The target is a DUF2267 domain-containing protein from Methanosarcinaceae.

Target sequence: MTTGVTNLDKSIELTNVWLNEILDQLQWESKKSAYQALRGTLHTLRDRLRIEEAVQLSTQLPLVIKGVYYDGWTLRDKPEKLHKEEFVRTVHEQFNFDEKINPEEVIRAVLRVMYKHMGEGELGDVRSNMPADIQELFPQEIMPKQ

The site combines a helical surface (target I51, E52, V55, T59, L63, K66, G67 and Y70), the following loop (D71 to K78) and an N-terminal stretch (G4 to I12). The binder is a 64-residue minibinder with two helices.

Starting binder sequence: SELEEEVKELDKSFQEALQKVLKEAEENEGKEGREEAAEKLQKIIREFLKQLEALEKKAEEANQ

The predicted pose of the binder on its target:
Amino acid sequence: MTTGVTNLDKSIELTNVWLNEILDQLQWESKKSAYQALRGTLHTLRDRLRIEEAVQLSTQLPLVIKGVYYDGWTLRDKPEKLHKEEFVRTVHEQFNFDEKINPEEVIRAVLRVMYKHMGEGELGDVRSNMPADIQELFPQEIMPKQ
Amino acid sequence: SELEEEVKELDKSFQEALQKVLKEAEENEGKEGREEAAEKLQKIIREFLKQLEALEKKAEEANQ
């Protein structure tokens, strides 16, 4: 889709690139499902982080994805101190707990796509602030260069 | 174009507003500053989302 505004069109194109890569990782065909994977993972990350950490992560997001990230954020009761099981379950809820969906694989796929496009910077900081059980969901490539 | 500049300015001004509130909250931690900061951030975020939606609509209309 083209809006005729170069920066907005680039953000829309990049969003489509992310969604297609999520589809490839999960071997899915529905862009709607890939969108839910992206949205659900971003929201769960956002809600698990301290507010200042969540804002820093967003600085690396393309504009359209930044909108998705901030949509529906209620800041009064954050962060939610989730451990891995609850973190994964929160993502699964976005799919109405569909048993055909593996929410852990959804999270891994989205994080791989995020790492590919955002690099180690803010995403590495996010990882280091997570408990060990959540850290293992992140790609191993998110190790800081010495 | 004017819309292109509006998009750039939206992103920049949003991030600057968020960082300003976070910096102020850091300086005022002992005054229920976290709750006050959360309310200010919530307002900034709502305005950002509203403006982004408006810009997307303007861009869509210009392309028709």

All structures and the effects of all sequence changes are inferred computationally, not measured. Each trial edits the best design so far and is compared with it, and edits are carried forward only where stated.

## Trial 1: A38K

Applied to the starting design, A38K is predicted to favor binding. In helix 2, binder A38 contacts only target L75. Lysine keeps that contact, reaches target I51 and hydrogen-bonds to the backbone of target K78, so its long stem and terminal amine probably both contribute. A38K is carried forward.

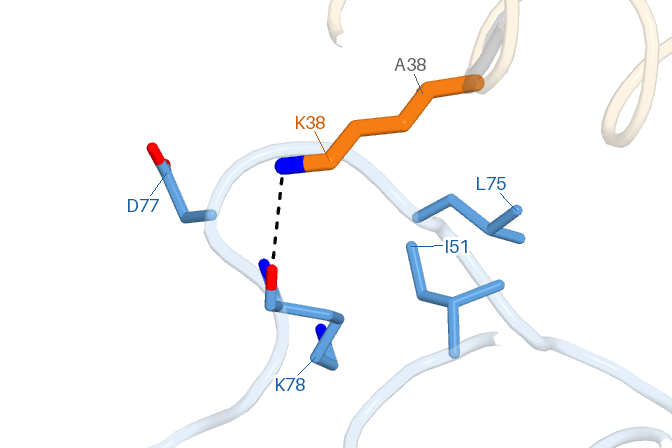
A38K near target I51, L75, D77 and K78, with the old side chain gray, the new one orange and target residues blue. These views use one predicted model apiece and draw its polar contacts as dashes; the discussion ignores those that don't recur across predictions.

## Trial 2: E4N, R46K, A59H

Following E4N, R46K and A59H, the binder is expected to hold the target about as tightly as before. Binder N4 meets target T6, binder H59 contacts target L8 and I12 and hydrogen-bonds to D9, and position 46 remains unengaged. Binder K38 and Q42 each lose a hydrogen bond to the target loop, possibly offsetting these gains.

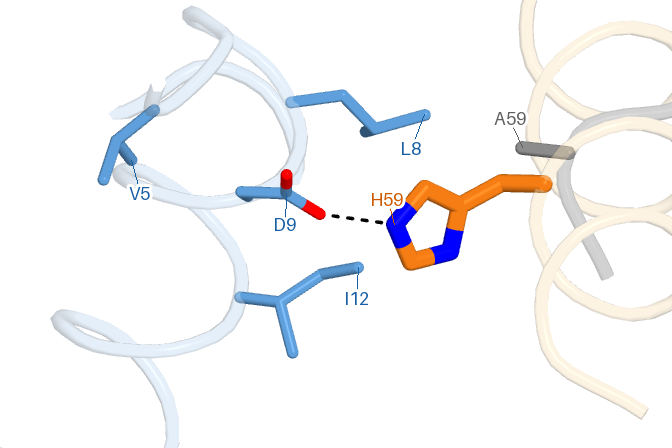
A59H near target V5, L8, D9 and I12.

## Trial 3: F14Y

For the F14Y variant, predicted affinity falls. Binder F14, in helix 1, lies against target K66 and Y70, whereas tyrosine makes no stable contact. The added hydroxyl may be too bulky or too polar for this spot.

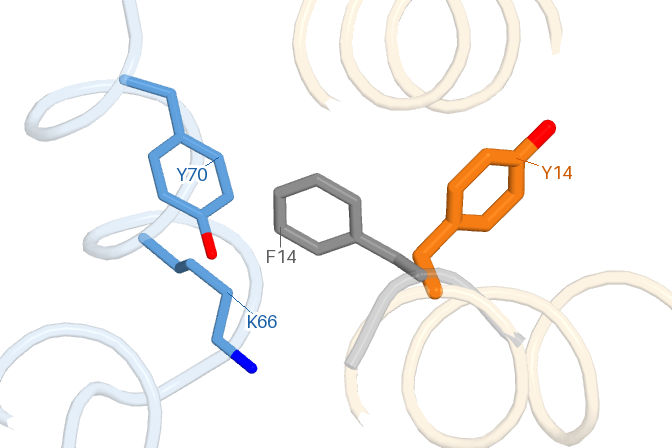
F14Y near target K66 and Y70.

## Trial 4: Q42W

With Q42W, modelled affinity is compromised. Binder Q42, in helix 2, hydrogen-bonds to the backbone of target W73 and L75. Tryptophan only grazes them, and binder K38 loses its contacts with target L75 and K78. This exposed backbone appears to suit an amide better than a large ring.

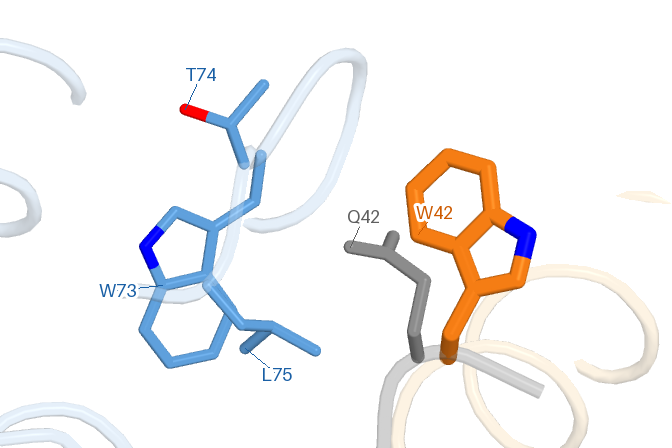
Q42W beside target W73, T74 and L75.

## Trial 5: E4N

Applied to the best design so far, E4N is predicted to be binding-neutral. Binder E4, early in helix 1, only brushes target G4 and T6. Asparagine contacts target V5 and hydrogen-bonds to T6 and N7, but these bonds may merely replace ones to water.

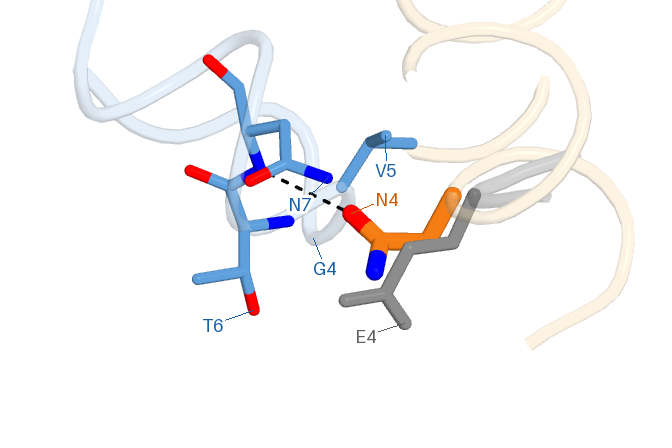
E4N beside target G4, V5, T6 and N7.

## Trial 6: E56L

Following E56L, binding is expected to be about as tight as before. Both side chains, late in helix 2, rest against target L8, so the more hydrophobic leucine gains no new partner.

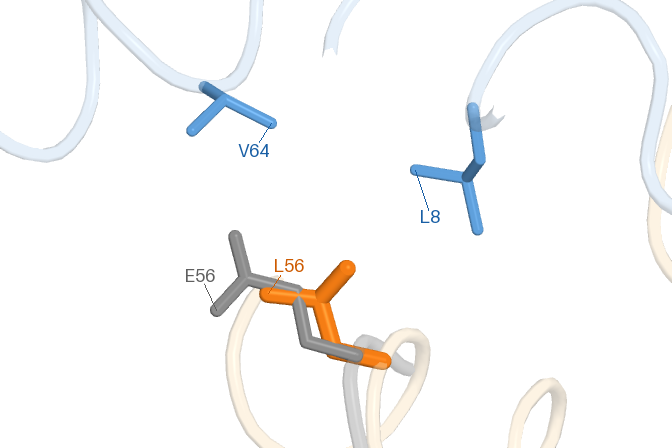
E56L near target L8 and V64.

## Trial 7: E4D, D11L, L52V

For the E4D, D11L and L52V variant, predicted affinity falls sharply, and the binder cannot be placed reliably. Beforehand, binder D11 forms a salt bridge with target K66, and binder D11 and L52 both contact target L63. Removing that charge and shortening the leucine are plausible causes, but no edit is isolated.

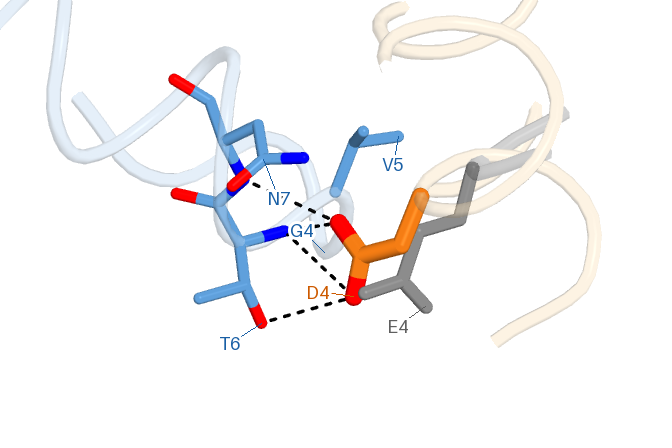
E4D with target G4, V5, T6 and N7.

## Trial 8: E4N, K8A, Q15M

With E4N, K8A and Q15M, computed affinity is essentially unaltered. Binder N4 hydrogen-bonds to target T6 and N7, while alanine gives up most of binder K8's contact with target N7. Binder M15 keeps glutamine's contact with target T59 and adds K66. These helix 1 changes may be individually minor or may cancel.

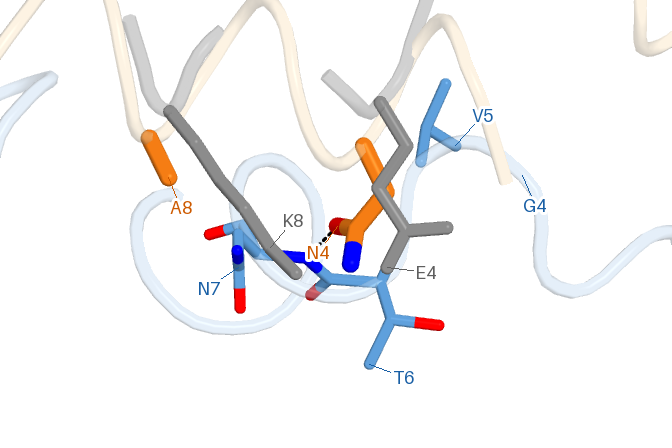
E4N and K8A near target G4, V5, T6 and N7.

## Trial 9: E4N, V7G, E56L

Applied together, E4N, V7G and E56L are predicted to favor binding. Binder positions 3 and 7 release target V5, and binder K38 loses its bond to target K78. Binder N4 now contacts target N7 and hydrogen-bonds to the backbone and side chain of D9, while binder position 56 shifts from target L8 to I12.

Removing the valine side chain may let the target's N-terminal stretch settle differently. E4N and E56L are each neutral alone, but V7G is not tested alone, so the gain belongs to the combination. All three edits are carried forward.

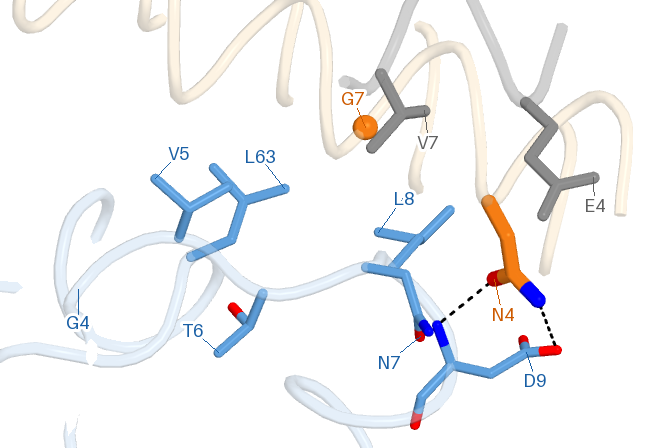
E4N and V7G near target V5, T6, N7, D9 and L63.

## Trial 10: N4R, Q15Y, L22F

Following N4R, Q15Y and L22F, the design is expected to bind far less tightly. Arginine loses binder N4's hydrogen bonds to target D9. Binder Y15 still meets target T59, and binder F22 adds target I51 to E52 and V55. The lost bonds are a likely cause, although the larger rings may also fit poorly.

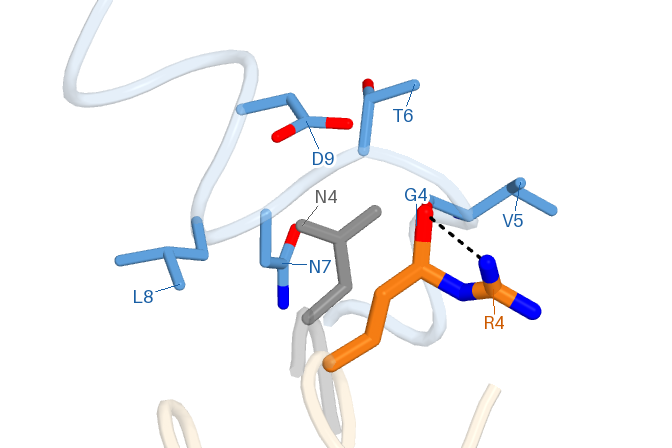
N4R near target G4, T6, N7 and D9.

## Trial 11: K43A

For the K43A variant, predicted affinity stays level. Neither residue at this helix 2 position contacts the target consistently, which presumably explains the tolerance.

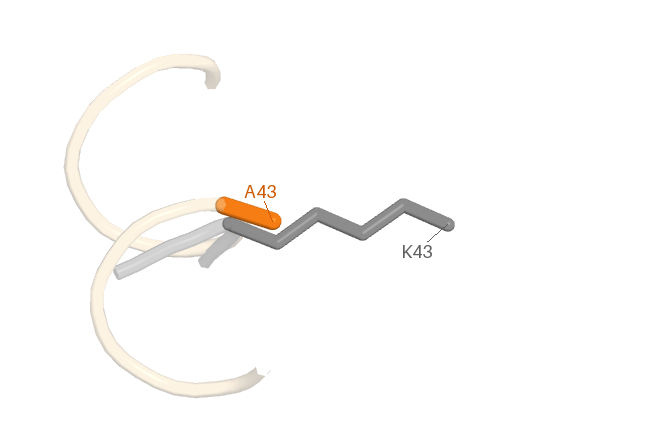
K43A, with no target residue close enough to draw.

## Trial 12: F14I, F48N, L52M

With F14I, F48N and L52M, modelled affinity is severely compromised, and no dependable binding mode emerges. Binder F14, F48 and L52 together cover target L63, K66 and Y70. Losing two aromatic rings, one to a small polar residue, probably dismantles this hydrophobic patch, though the individual effects are unresolved.

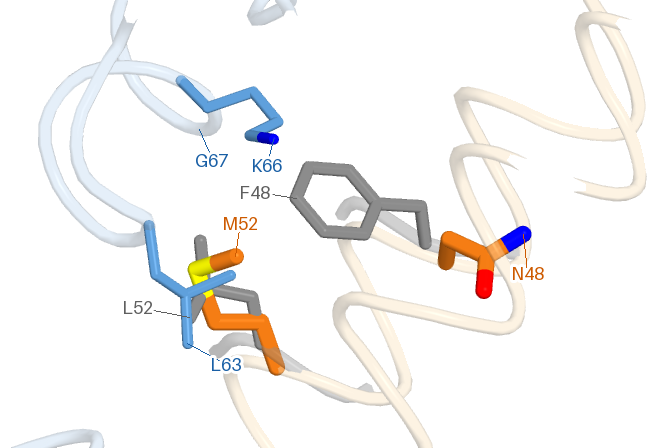
L52M and F48N with target L63, K66 and G67.

## Trial 13: E39A

Applied to the best design so far, E39A is computed to be binding-neutral. This helix 2 position has no lasting target contact before or after. Nearby, binder R34 gains a salt bridge with target D77 and binder Q42 loses its bond to target L75, changes that may balance.

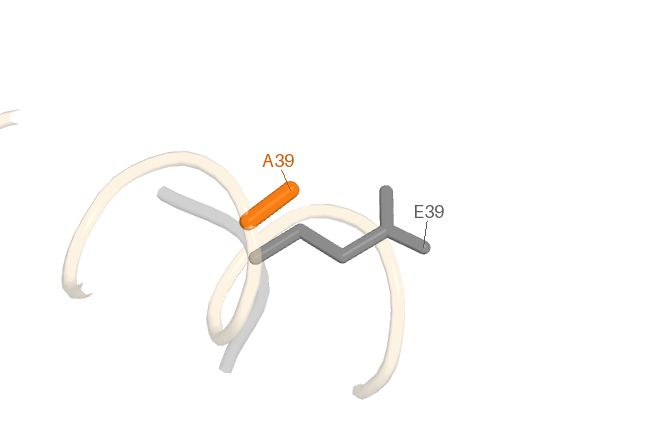
E39A, with no target residue near enough to show.

## Trial 14: K8A

Following K8A, the design is expected to bind about equally tightly. Binder K8 rests against target N7, whereas alanine only skims target V5 and T6, suggesting that the lysine contact contributes little.

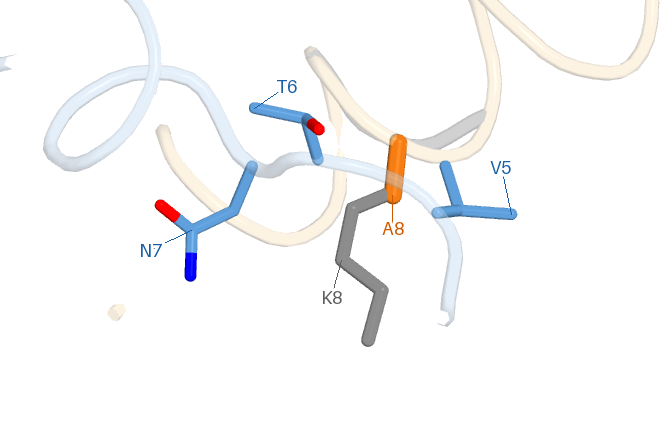
K8A near target V5, T6 and N7.

## Trial 15: Q15M

For the Q15M variant, computed affinity stays level. Methionine retains the contact with target T59 and reaches K66, while binder Q42 loses its bond to target L75. The extra nonpolar contact appears to offer no net advantage.

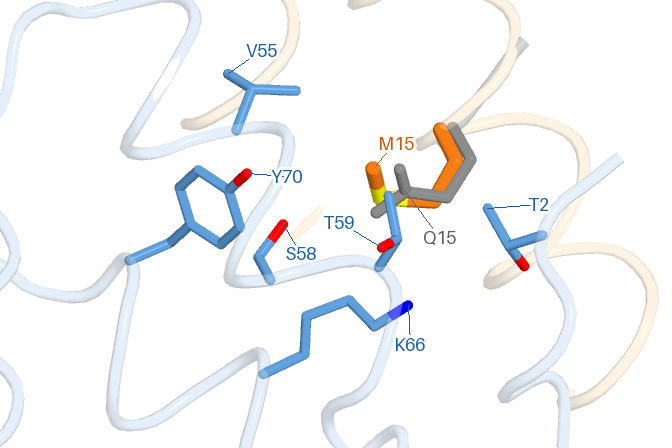
Q15M near target V55, S58, T59, K66 and Y70.

## Trial 16: D11A, R34F, L55F

With D11A, R34F and L55F, predicted affinity is greatly compromised. Alanine removes binder D11's salt bridge with target K66 and its hydrogen bond to the T6 backbone, and binder N4 releases target D9. Binder F55 gains contacts with target L8 and L63, while binder F34 hardly engages. The polar losses plausibly dominate, although the edits are not separated.

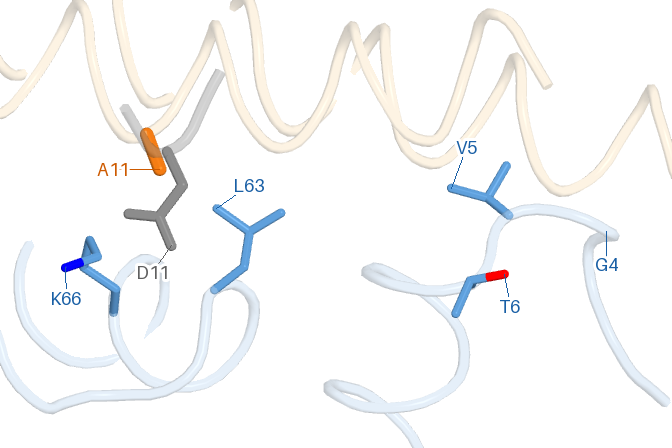
D11A near target T6, L63 and K66.

## Trial 17: D11P

Applied to the best design so far, D11P is predicted to disfavor binding. Proline still touches target L63 but loses aspartate's bonds to target K66 and T6, and binder N4 stops hydrogen-bonding to target D9. Lacking a backbone NH, proline may also distort helix 1.

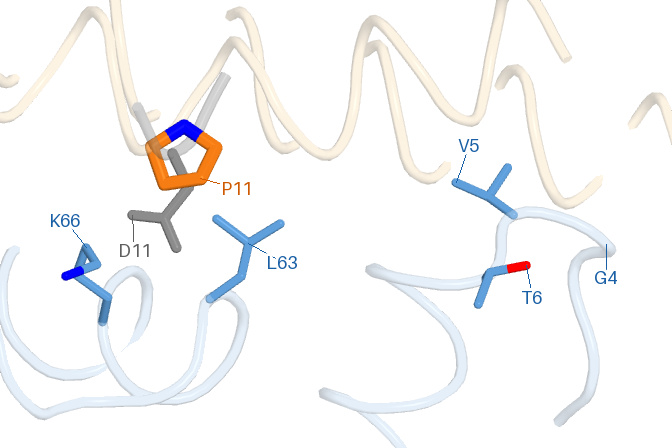
D11P near target T6, L63 and K66.

## Trial 18: D11E, Q15H, L49Y

Following D11E, Q15H and L49Y, binding is expected to be much weaker. Binder E11 keeps the salt bridge with target K66, to which binder H15 also hydrogen-bonds, but the bonds to target T6 and D9 disappear. Binder L49 contacts target G67, Y70 and D71, whereas tyrosine retains only D71. Preserving the charge at position 11 therefore seems insufficient in this combination.

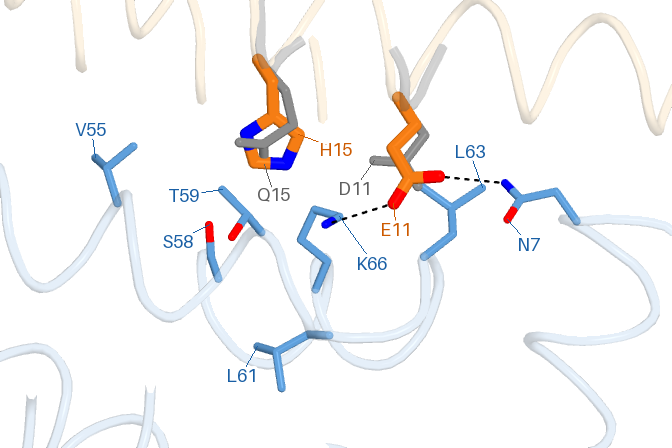
D11E and Q15H near target T59, L63 and K66.

## Trial 19: D11E, L49H, L52N

For the D11E, L49H and L52N variant, predicted affinity falls steeply. Binder E11 again pairs with target K66 but not T6. Binder H49 hydrogen-bonds to target D71 while leaving G67 and Y70, and binder N52 places a polar amide against target L63. Weaker hydrophobic packing is a reasonable explanation, though D11E may share responsibility.

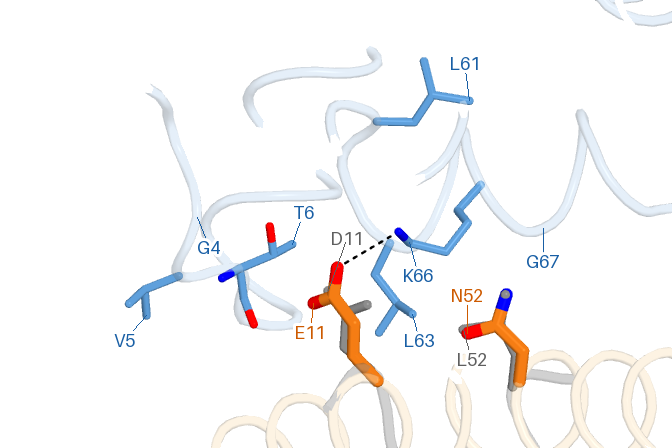
D11E and L52N near target T6, L63, K66 and G67.

## Final design

The best design overall comes from trial 9 and carries E4N, V7G, A38K and E56L. It is predicted to bind far better than the starting design, with a confidently modelled interface.

Final binder sequence: SELNEEGKELDKSFQEALQKVLKEAEENEGKEGREEAKEKLQKIIREFLKQLEALLKKAEEANQ

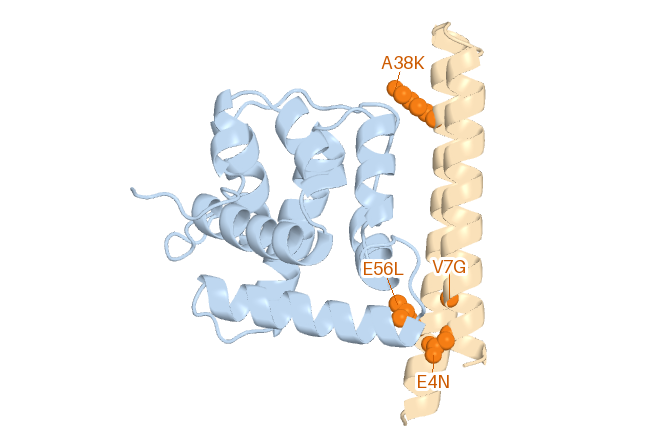
The final complex, with the target pale blue, the binder pale orange and side chains that differ from the start as orange spheres.

The predictions favor a hydrophobic center, with binder F14, F48, L49 and L52 covering target L63, K66, G67 and Y70. Only F14 is tested alone, so evidence for the others comes from combined edits. Binder L18, L22, L41 and I45 extend this nonpolar face toward target V55, W73 and L75.

Around that center, they favor well-placed polar groups on the binder: aspartate at 11 for target K66 and T6, glutamine at 42 for the backbone of target W73 and L75, and a long lysine at 38 reaching target I51 and L75. Against the target's N-terminal stretch, binder N4, G7 and L56 are favored as a set.

Binder positions 8, 39 and 43 tolerate alanine, and 15 tolerates methionine, without predicted gain. The predictions argue against tyrosine at 14, tryptophan at 42 and proline at 11, and against combinations that make the center polar or remove the aspartate at 11, even when they add contacts elsewhere.